# A nanobody against a YCII-related protein from Acinetobacter

The nanobody covers a patch of an Acinetobacter YCII-related domain-containing protein where a helical face, with hydrophobic side chains among charged ones, lies beside a strand. All structures and binding effects here are computed rather than measured, and may be mistaken.

Target: MYIIQLQYQKPLEEVDVYLRDHVKWLKQQFECGHFIAAGRKDPVTGGVLFAKNMPLAELEEILKLDPFQAVAQYDITKLDVGLTHADFENLKGI

Starting nanobody: EVQLVESGGGLVQPGGSLRLSCAASGRLDSDSAMAWFRQAPGQEREFVAGINKNGRRILYADSVRGRFTNSRDNSKNTLYLQMNSLRAEDTAVYYCAAGDWLLLFYSPNPKNLDYWGQGTLVTVSS

The predicted pose of the binder on its target:
Amino acid sequence: MYIIQLQYQKPLEEVDVYLRDHVKWLKQQFECGHFIAAGRKDPVTGGVLFAKNMPLAELEEILKLDPFQAVAQYDITKLDVGLTHADFENLKGI
Amino acid sequence: EVQLVESGGGLVQPGGSLRLSCAASGRLDSDSAMAWFRQAPGQEREFVAGINKNGRRILYADSVRGRFTNSRDNSKNTLYLQMNSLRAEDTAVYYCAAGDWLLLFYSPNPKNLDYWGQGTLVTVSS
């Protein structure tokens, strides 16, 4: 799986300009099954996305469509889950 | 069409309590949130509290955290705001609003809410 950290590069007022389109894009990615979870950082400096395993180039093309490209920097980490609590075994191999 | 009607406003002394209610009529989407905003004279509307449809996610403005409790009763389509330890700066018209949860979650801005009530006045004064 991938962990994608978004770091806002603009004031929140400017980020808000893109928020409706970002949420629309995000919902489409969940509908397609590309994303596992999404959240807002606390404190509010950006967001975090969790994506299923896929070719990195495919993930990068998906992220290019994110309207937040105008206001955020993206950090992609590939995570291979090796150990889970018994209730979260479905995190392995995704 | 969604309609929102607030009640429970009034005059209260500092340190006192009030409970606001907002009755919703009509159909909200499955992702719908409800929220409280307030507006003091000469100020813009500001976020107070928000709650998602199932009530498991609750957001508060820093200025009210620990003093106000936001809740909803989905069987009655009613939103509540329990306000404790009231201060003079809490004096405002309190508005009920409804809209998309993700928009409210990421940015609790009035422009992100689709439906608004008429407001109920809360006055905190000696």

Numbering is sequential along each chain. The target's helical face presents D16, L19, R20, V23 and K27, and its strand presents G39 and R40. Each variant mutates the template, meaning the best nanobody so far. Mutations lie in the nanobody's CDR3 loop unless noted.

1. L102R and S107A replace a leucine resting against target V23 and K27 and a serine hydrogen-bonded to target D16. The variant greatly underperforms in silico, with no reliable binding mode. Arginine may repel K27, and alanine lacks the hydroxyl that bonds to D16.

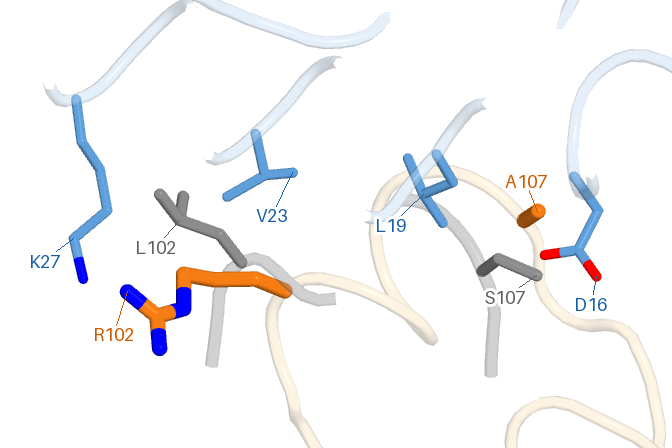
L102R and S107A with target D16, V23 and K27; old side chains are gray, new ones orange and target residues blue. Each close-up shows one of several predicted models, with close polar atoms joined by dashes; only those that persist from model to model count as bonds in the text.

2. L59V alters a CDR2 residue with no steady target contact, and D100F replaces the salt-bridge partner of target K27. The modelled interaction gets much weaker, and the nanobody's placement becomes uncertain. Losing the charge pair is the likelier cause.

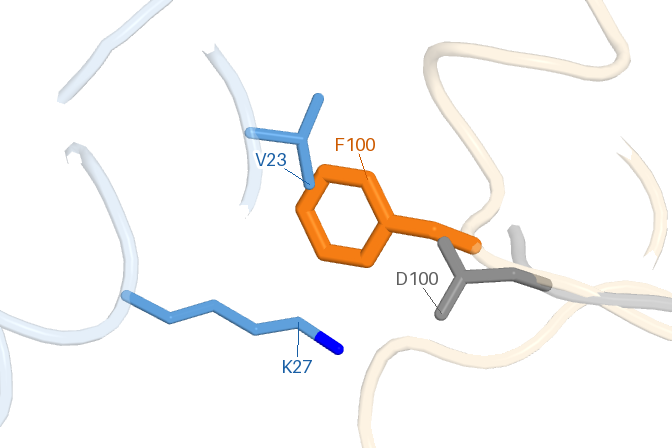
D100F with target V23 and K27.

3. L103W enlarges a leucine lying across target L19, R20 and V23, while Y106R replaces a tyrosine against target L19, G39 and R40. In silico, the pair falls far below the template. No dependable pose emerges; tryptophan may crowd the helix, and arginine may repel R40.

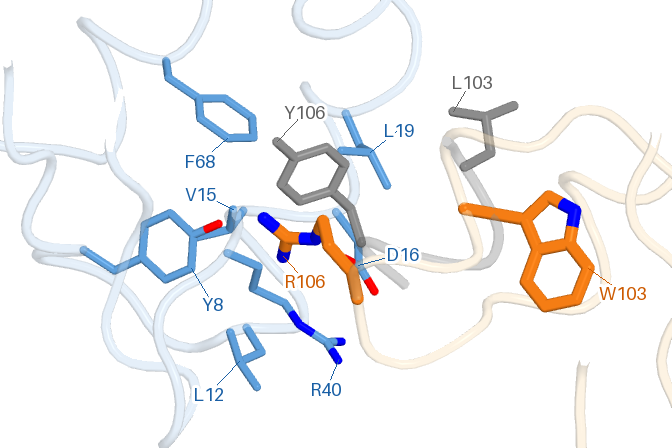
L103W and Y106R laid onto the template's pose, with target D16, L19 and R40.

4. F105V changes a residue that touches target R40 and bonds to it through the nanobody backbone. Y106E replaces the strand-facing tyrosine, and N112Q lengthens a residue grazing target L19 and R20. Predicted binding is much weaker. Without a trustworthy pose, the loss of two aromatic rings is only a possible explanation.

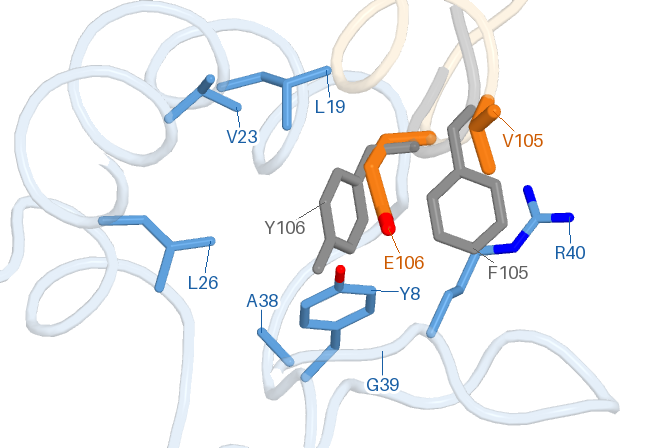
F105V and Y106E with target L19, G39 and R40.

5. L103F and Y106F put phenylalanine at two positions touching target L19. The variant underperforms by a wide margin in silico and cannot be placed reliably. A rigid ring may fit the helix less well than leucine, though the missing tyrosine hydroxyl could also matter.

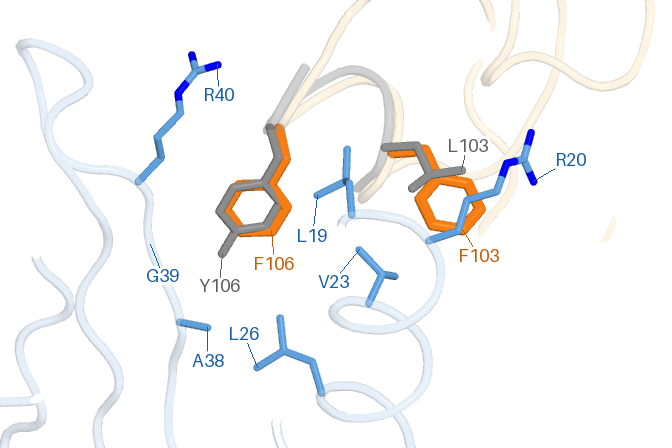
L103F and Y106F with target L19, V23 and G39.

6. F105M and S107T alter the residues contacting target R40 and D16, respectively. The modelled interaction gets weaker. Both hydrogen bonds survive, but M105 lacks the ring's packing against R40, and nanobody Y106 loses contact with target G39, suggesting a looser fit along the strand.

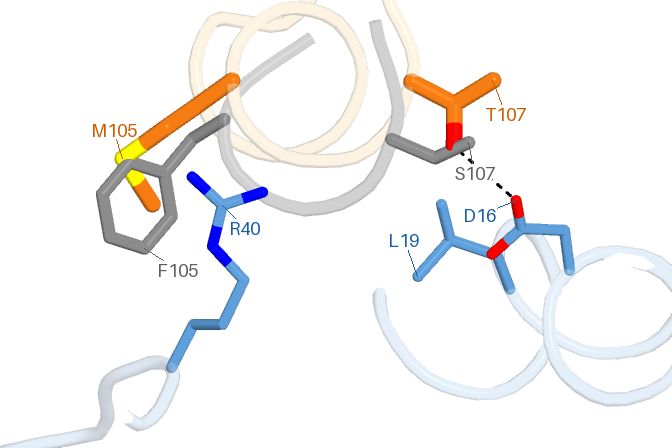
F105M and S107T with target D16, L19 and R40.

7. R56D and R57N change CDR2 residues without steady target contacts, and K111N changes one whose backbone bonds to target R20. The variant roughly matches the template in silico and is not adopted. N111 keeps the bond, which needs no lysine side chain, and nanobody F105 gains contact with target G39.

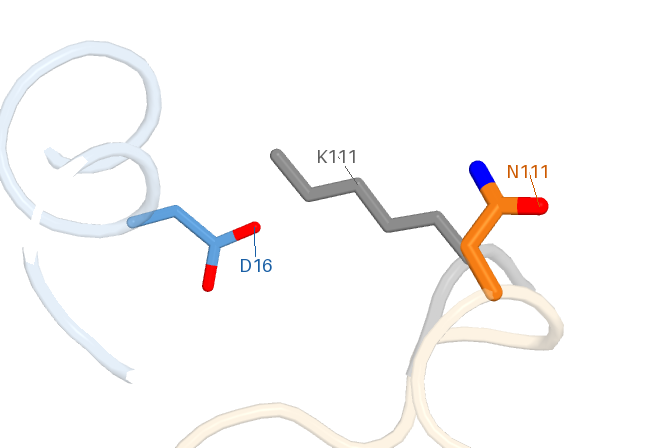
K111N with target D16.

8. N52E in CDR2 and P110R alter residues lacking steady target contacts, while L102V shortens the side chain against target V23 and K27. This variant outperforms the template in silico and replaces it, carrying all three mutations forward. V102 keeps both contacts and the other two gain none, so the contacts do not explain the improvement.

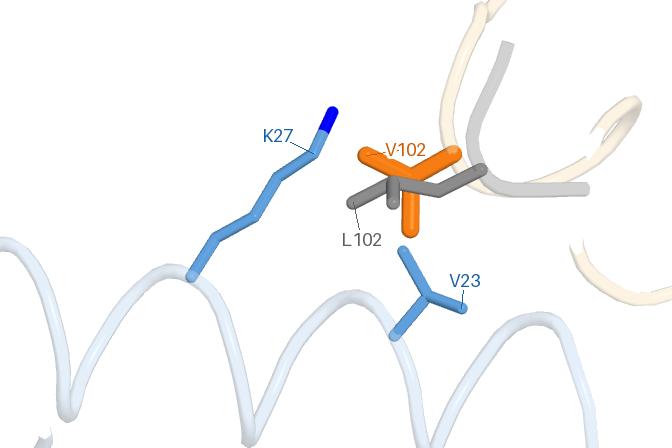
L102V with target V23 and K27.

9. D100G and D114Y replace aspartates paired with target K27 and R20, respectively, and L103D replaces the leucine across target L19, R20 and V23. The modelled interaction weakens sharply, leaving no credible pose. Removing both salt bridges while putting a short acid on hydrophobic surface is a plausible cause.

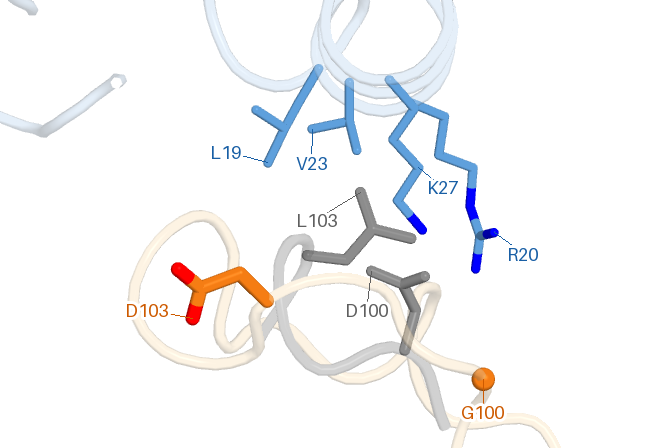
D100G and L103D laid onto the template's pose, with target R20, V23 and K27.

10. L103E changes the same helix-facing leucine, and L113Q one that brushes target R20. Y106Q replaces the tyrosine, which in this template touches target L19 and hydrogen-bonds to G39 and R40. Predicted binding is about unchanged, and the template stays. E103 retains the leucine's contacts and adds a salt bridge to R20, while Q106 touches only L19. Nanobody R110 now meets target D16 and L19 but approaches the like-charged R20; nanobody K111 loses its bond, and Q113 has no steady contact. The new salt bridge may offset these losses.

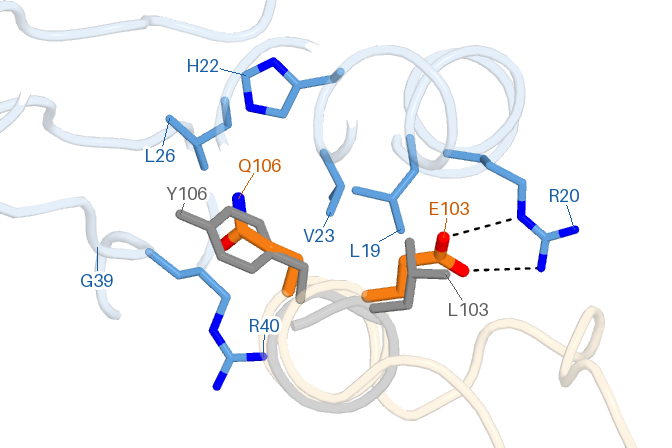
L103E and Y106Q with target L19, R20, G39 and R40.

11. L103I reshapes the side chain over target L19, R20 and V23, and F105L replaces a ring that now only grazes target R40. The variant underperforms heavily in silico, with no convincing pose. Isoleucine branches nearer the backbone and may distort the loop, but the two effects cannot be separated.

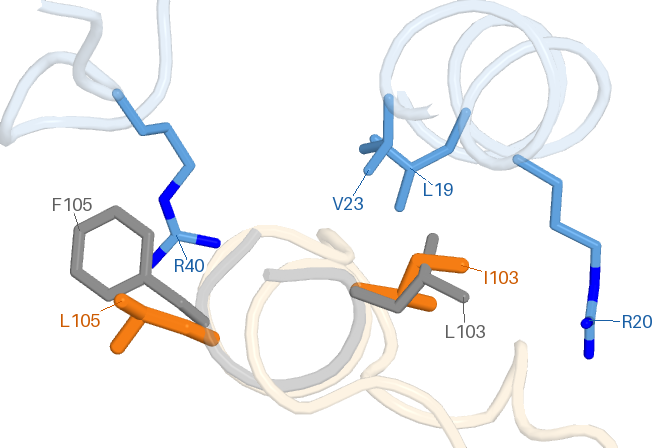
L103I and F105L with target L19, V23 and R40.

12. D100Y, at the partner of target K27, joins L103I on the helix and F105L beside target R40. Again the modelled interaction is far weaker and the placement unresolved. The salt bridge cannot form, but the other two mutations cause a large drop without that loss.

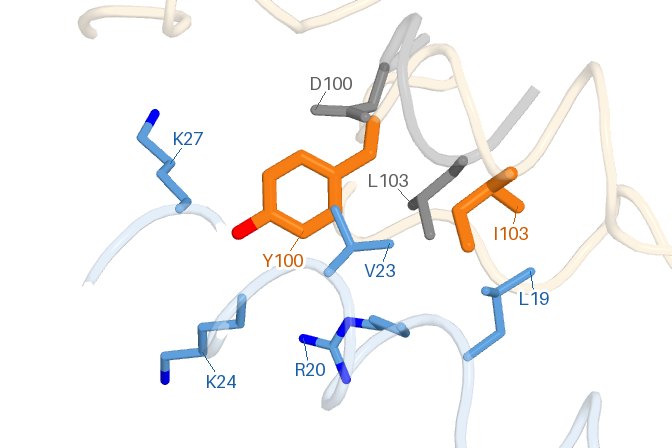
D100Y and L103I with target R20, V23 and K27.

13. L103M and Y106E change the helix-facing leucine and strand-facing tyrosine, and K111E changes the residue bonded to target R20. The combination underperforms in silico. M103 keeps the leucine's contacts; E106 keeps target L19 and R40 but loses G39, and E111 disengages. Those lost contacts probably account for the decline.

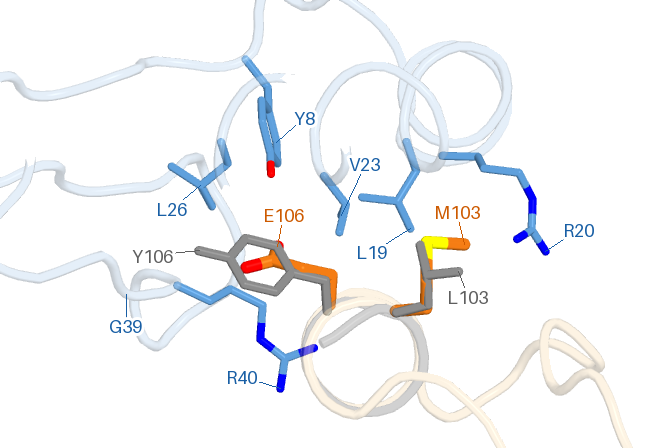
L103M and Y106E with target L19, R20, G39 and R40.

14. Y106D puts a short acid where tyrosine meets target L19, G39 and R40, and P108T replaces a proline with no steady target contact. Predicted binding drops steeply, and no pose is reliable. Aspartate may be too short to span helix and strand, and the loop may loosen without proline.

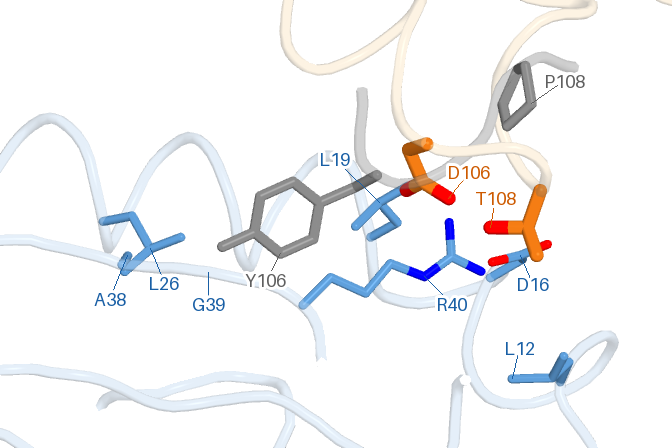
Y106D and P108T laid onto the template's pose, with target L19, G39 and R40.

15. K53W in CDR2 and N109S change residues with no steady target contact. The modelled interaction gets stronger, and both mutations enter the template. Neither new residue engages the target, and a salt bridge between nanobody D31 and target K27 disappears, so the contacts leave the gain unexplained.

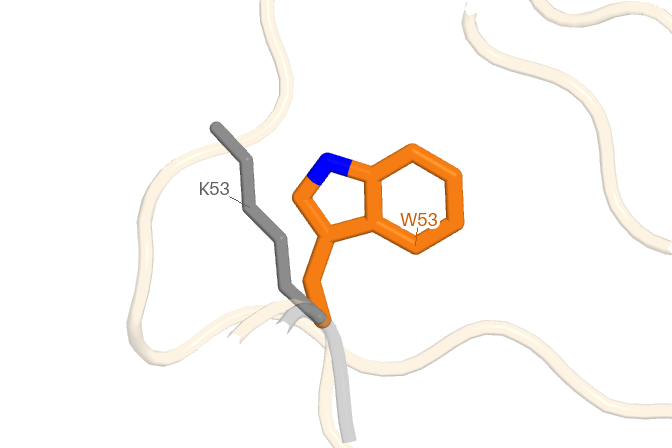
K53W, with no target residue close enough to be drawn.

16. L103F replaces the leucine across target L19, R20 and V23, and K111Q alters the backbone partner of R20. In silico, the variant greatly underperforms. F103 misses L19, Q111 disengages, and nanobody V102 loses target K27. The ring may shift the loop along the helix.

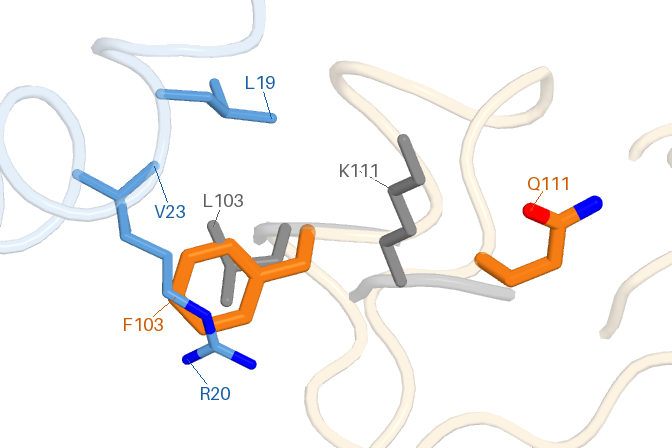
L103F and K111Q with target L19, R20 and V23.

17. Y106T shrinks the residue spanning target L19, G39 and R40, while R110N changes one without steady contacts. The result is a weaker modelled interaction. T106 touches only L19, and although nanobody D31 again pairs with target K27, losing both hydrogen bonds to the strand probably costs more.

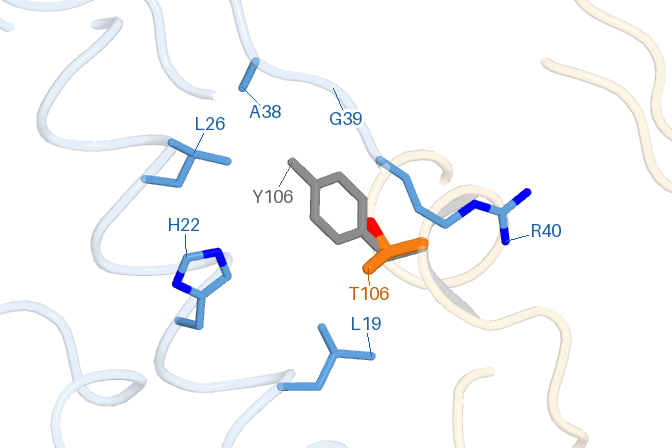
Y106T with target L19, G39 and R40.

18. D100N, Y106G and S107Y replace the partners of target K27, the strand and target D16, respectively. The variant trails the template by far in silico and has no dependable placement. Losing a charge, a ring and a small hydrogen-bonding side chain together likely leaves too little to anchor the loop.

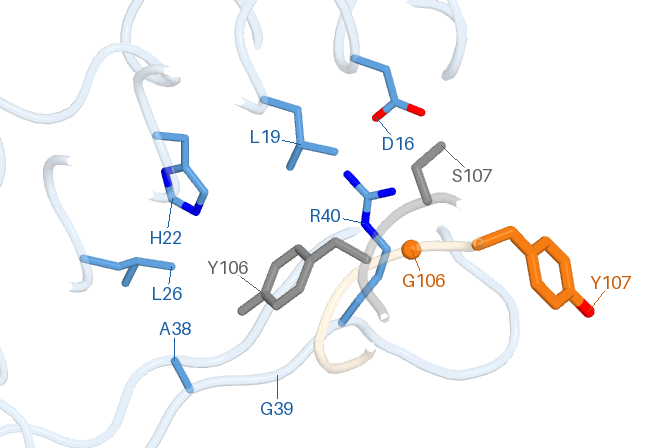
Y106G and S107Y laid onto the template's pose, with target D16, L19 and G39.

19. L103K and Y106I replace the leucine beside target R20 and the tyrosine bonded to the strand. The modelled interaction becomes much weaker. K103 retains the leucine's contacts, but I106 touches only target L19, and nanobody K111 and D114 lose their bonds to R20. New contacts from nanobody D31, F105 and K111 to target K27, R40 and D16 do not compensate. Positive charge beside R20 may compound the lost strand bonds.

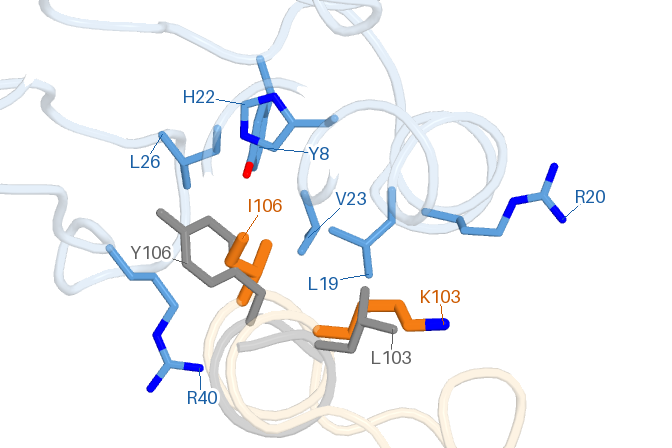
L103K and Y106I with target L19, R20 and R40.

The best design is variant 15, carrying N52E, K53W, L102V, N109S and P110R. It far outperforms the starting nanobody in silico, and its interface is predicted with moderate confidence.

Final nanobody: EVQLVESGGGLVQPGGSLRLSCAASGRLDSDSAMAWFRQAPGQEREFVAGIEWNGRRILYADSVRGRFTNSRDNSKNTLYLQMNSLRAEDTAVYYCAAGDWVLLFYSPSRKNLDYWGQGTLVTVSS

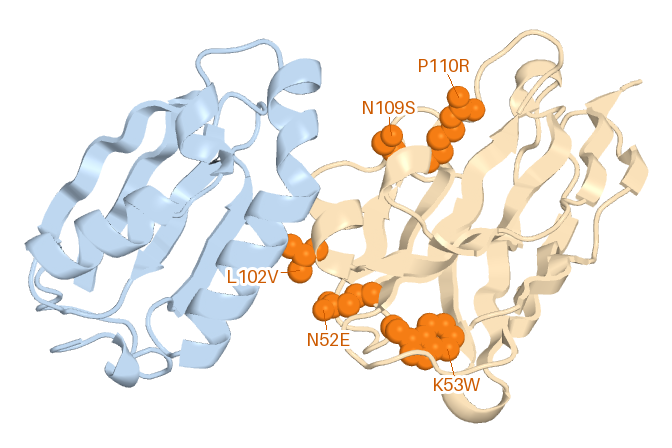
The final complex, with the target pale blue, the nanobody pale orange and side chains that differ from the start as orange spheres.

The predictions favor a CDR3 with a hydrophobic centre and polar edges. Nanobody V102 and L103 cover the helix around target V23, while Y106 reaches from target L19 to the strand and hydrogen-bonds to G39 and R40. Acids at nanobody positions 100 and 114 pair with target K27 and R20, a small hydroxyl at 107 meets target D16, and position 111 bonds through its backbone. Both gains involve positions without steady target contacts, including CDR2, though no single mutation can be credited.

The predictions disfavor variants that remove the acid at 100 or put an aromatic ring, isoleucine, aspartate or lysine at 103. Replacing Y106 is tolerated only as glutamine, in a variant whose E103 pairs with target R20. Because every variant combines mutations, these preferences remain inferences.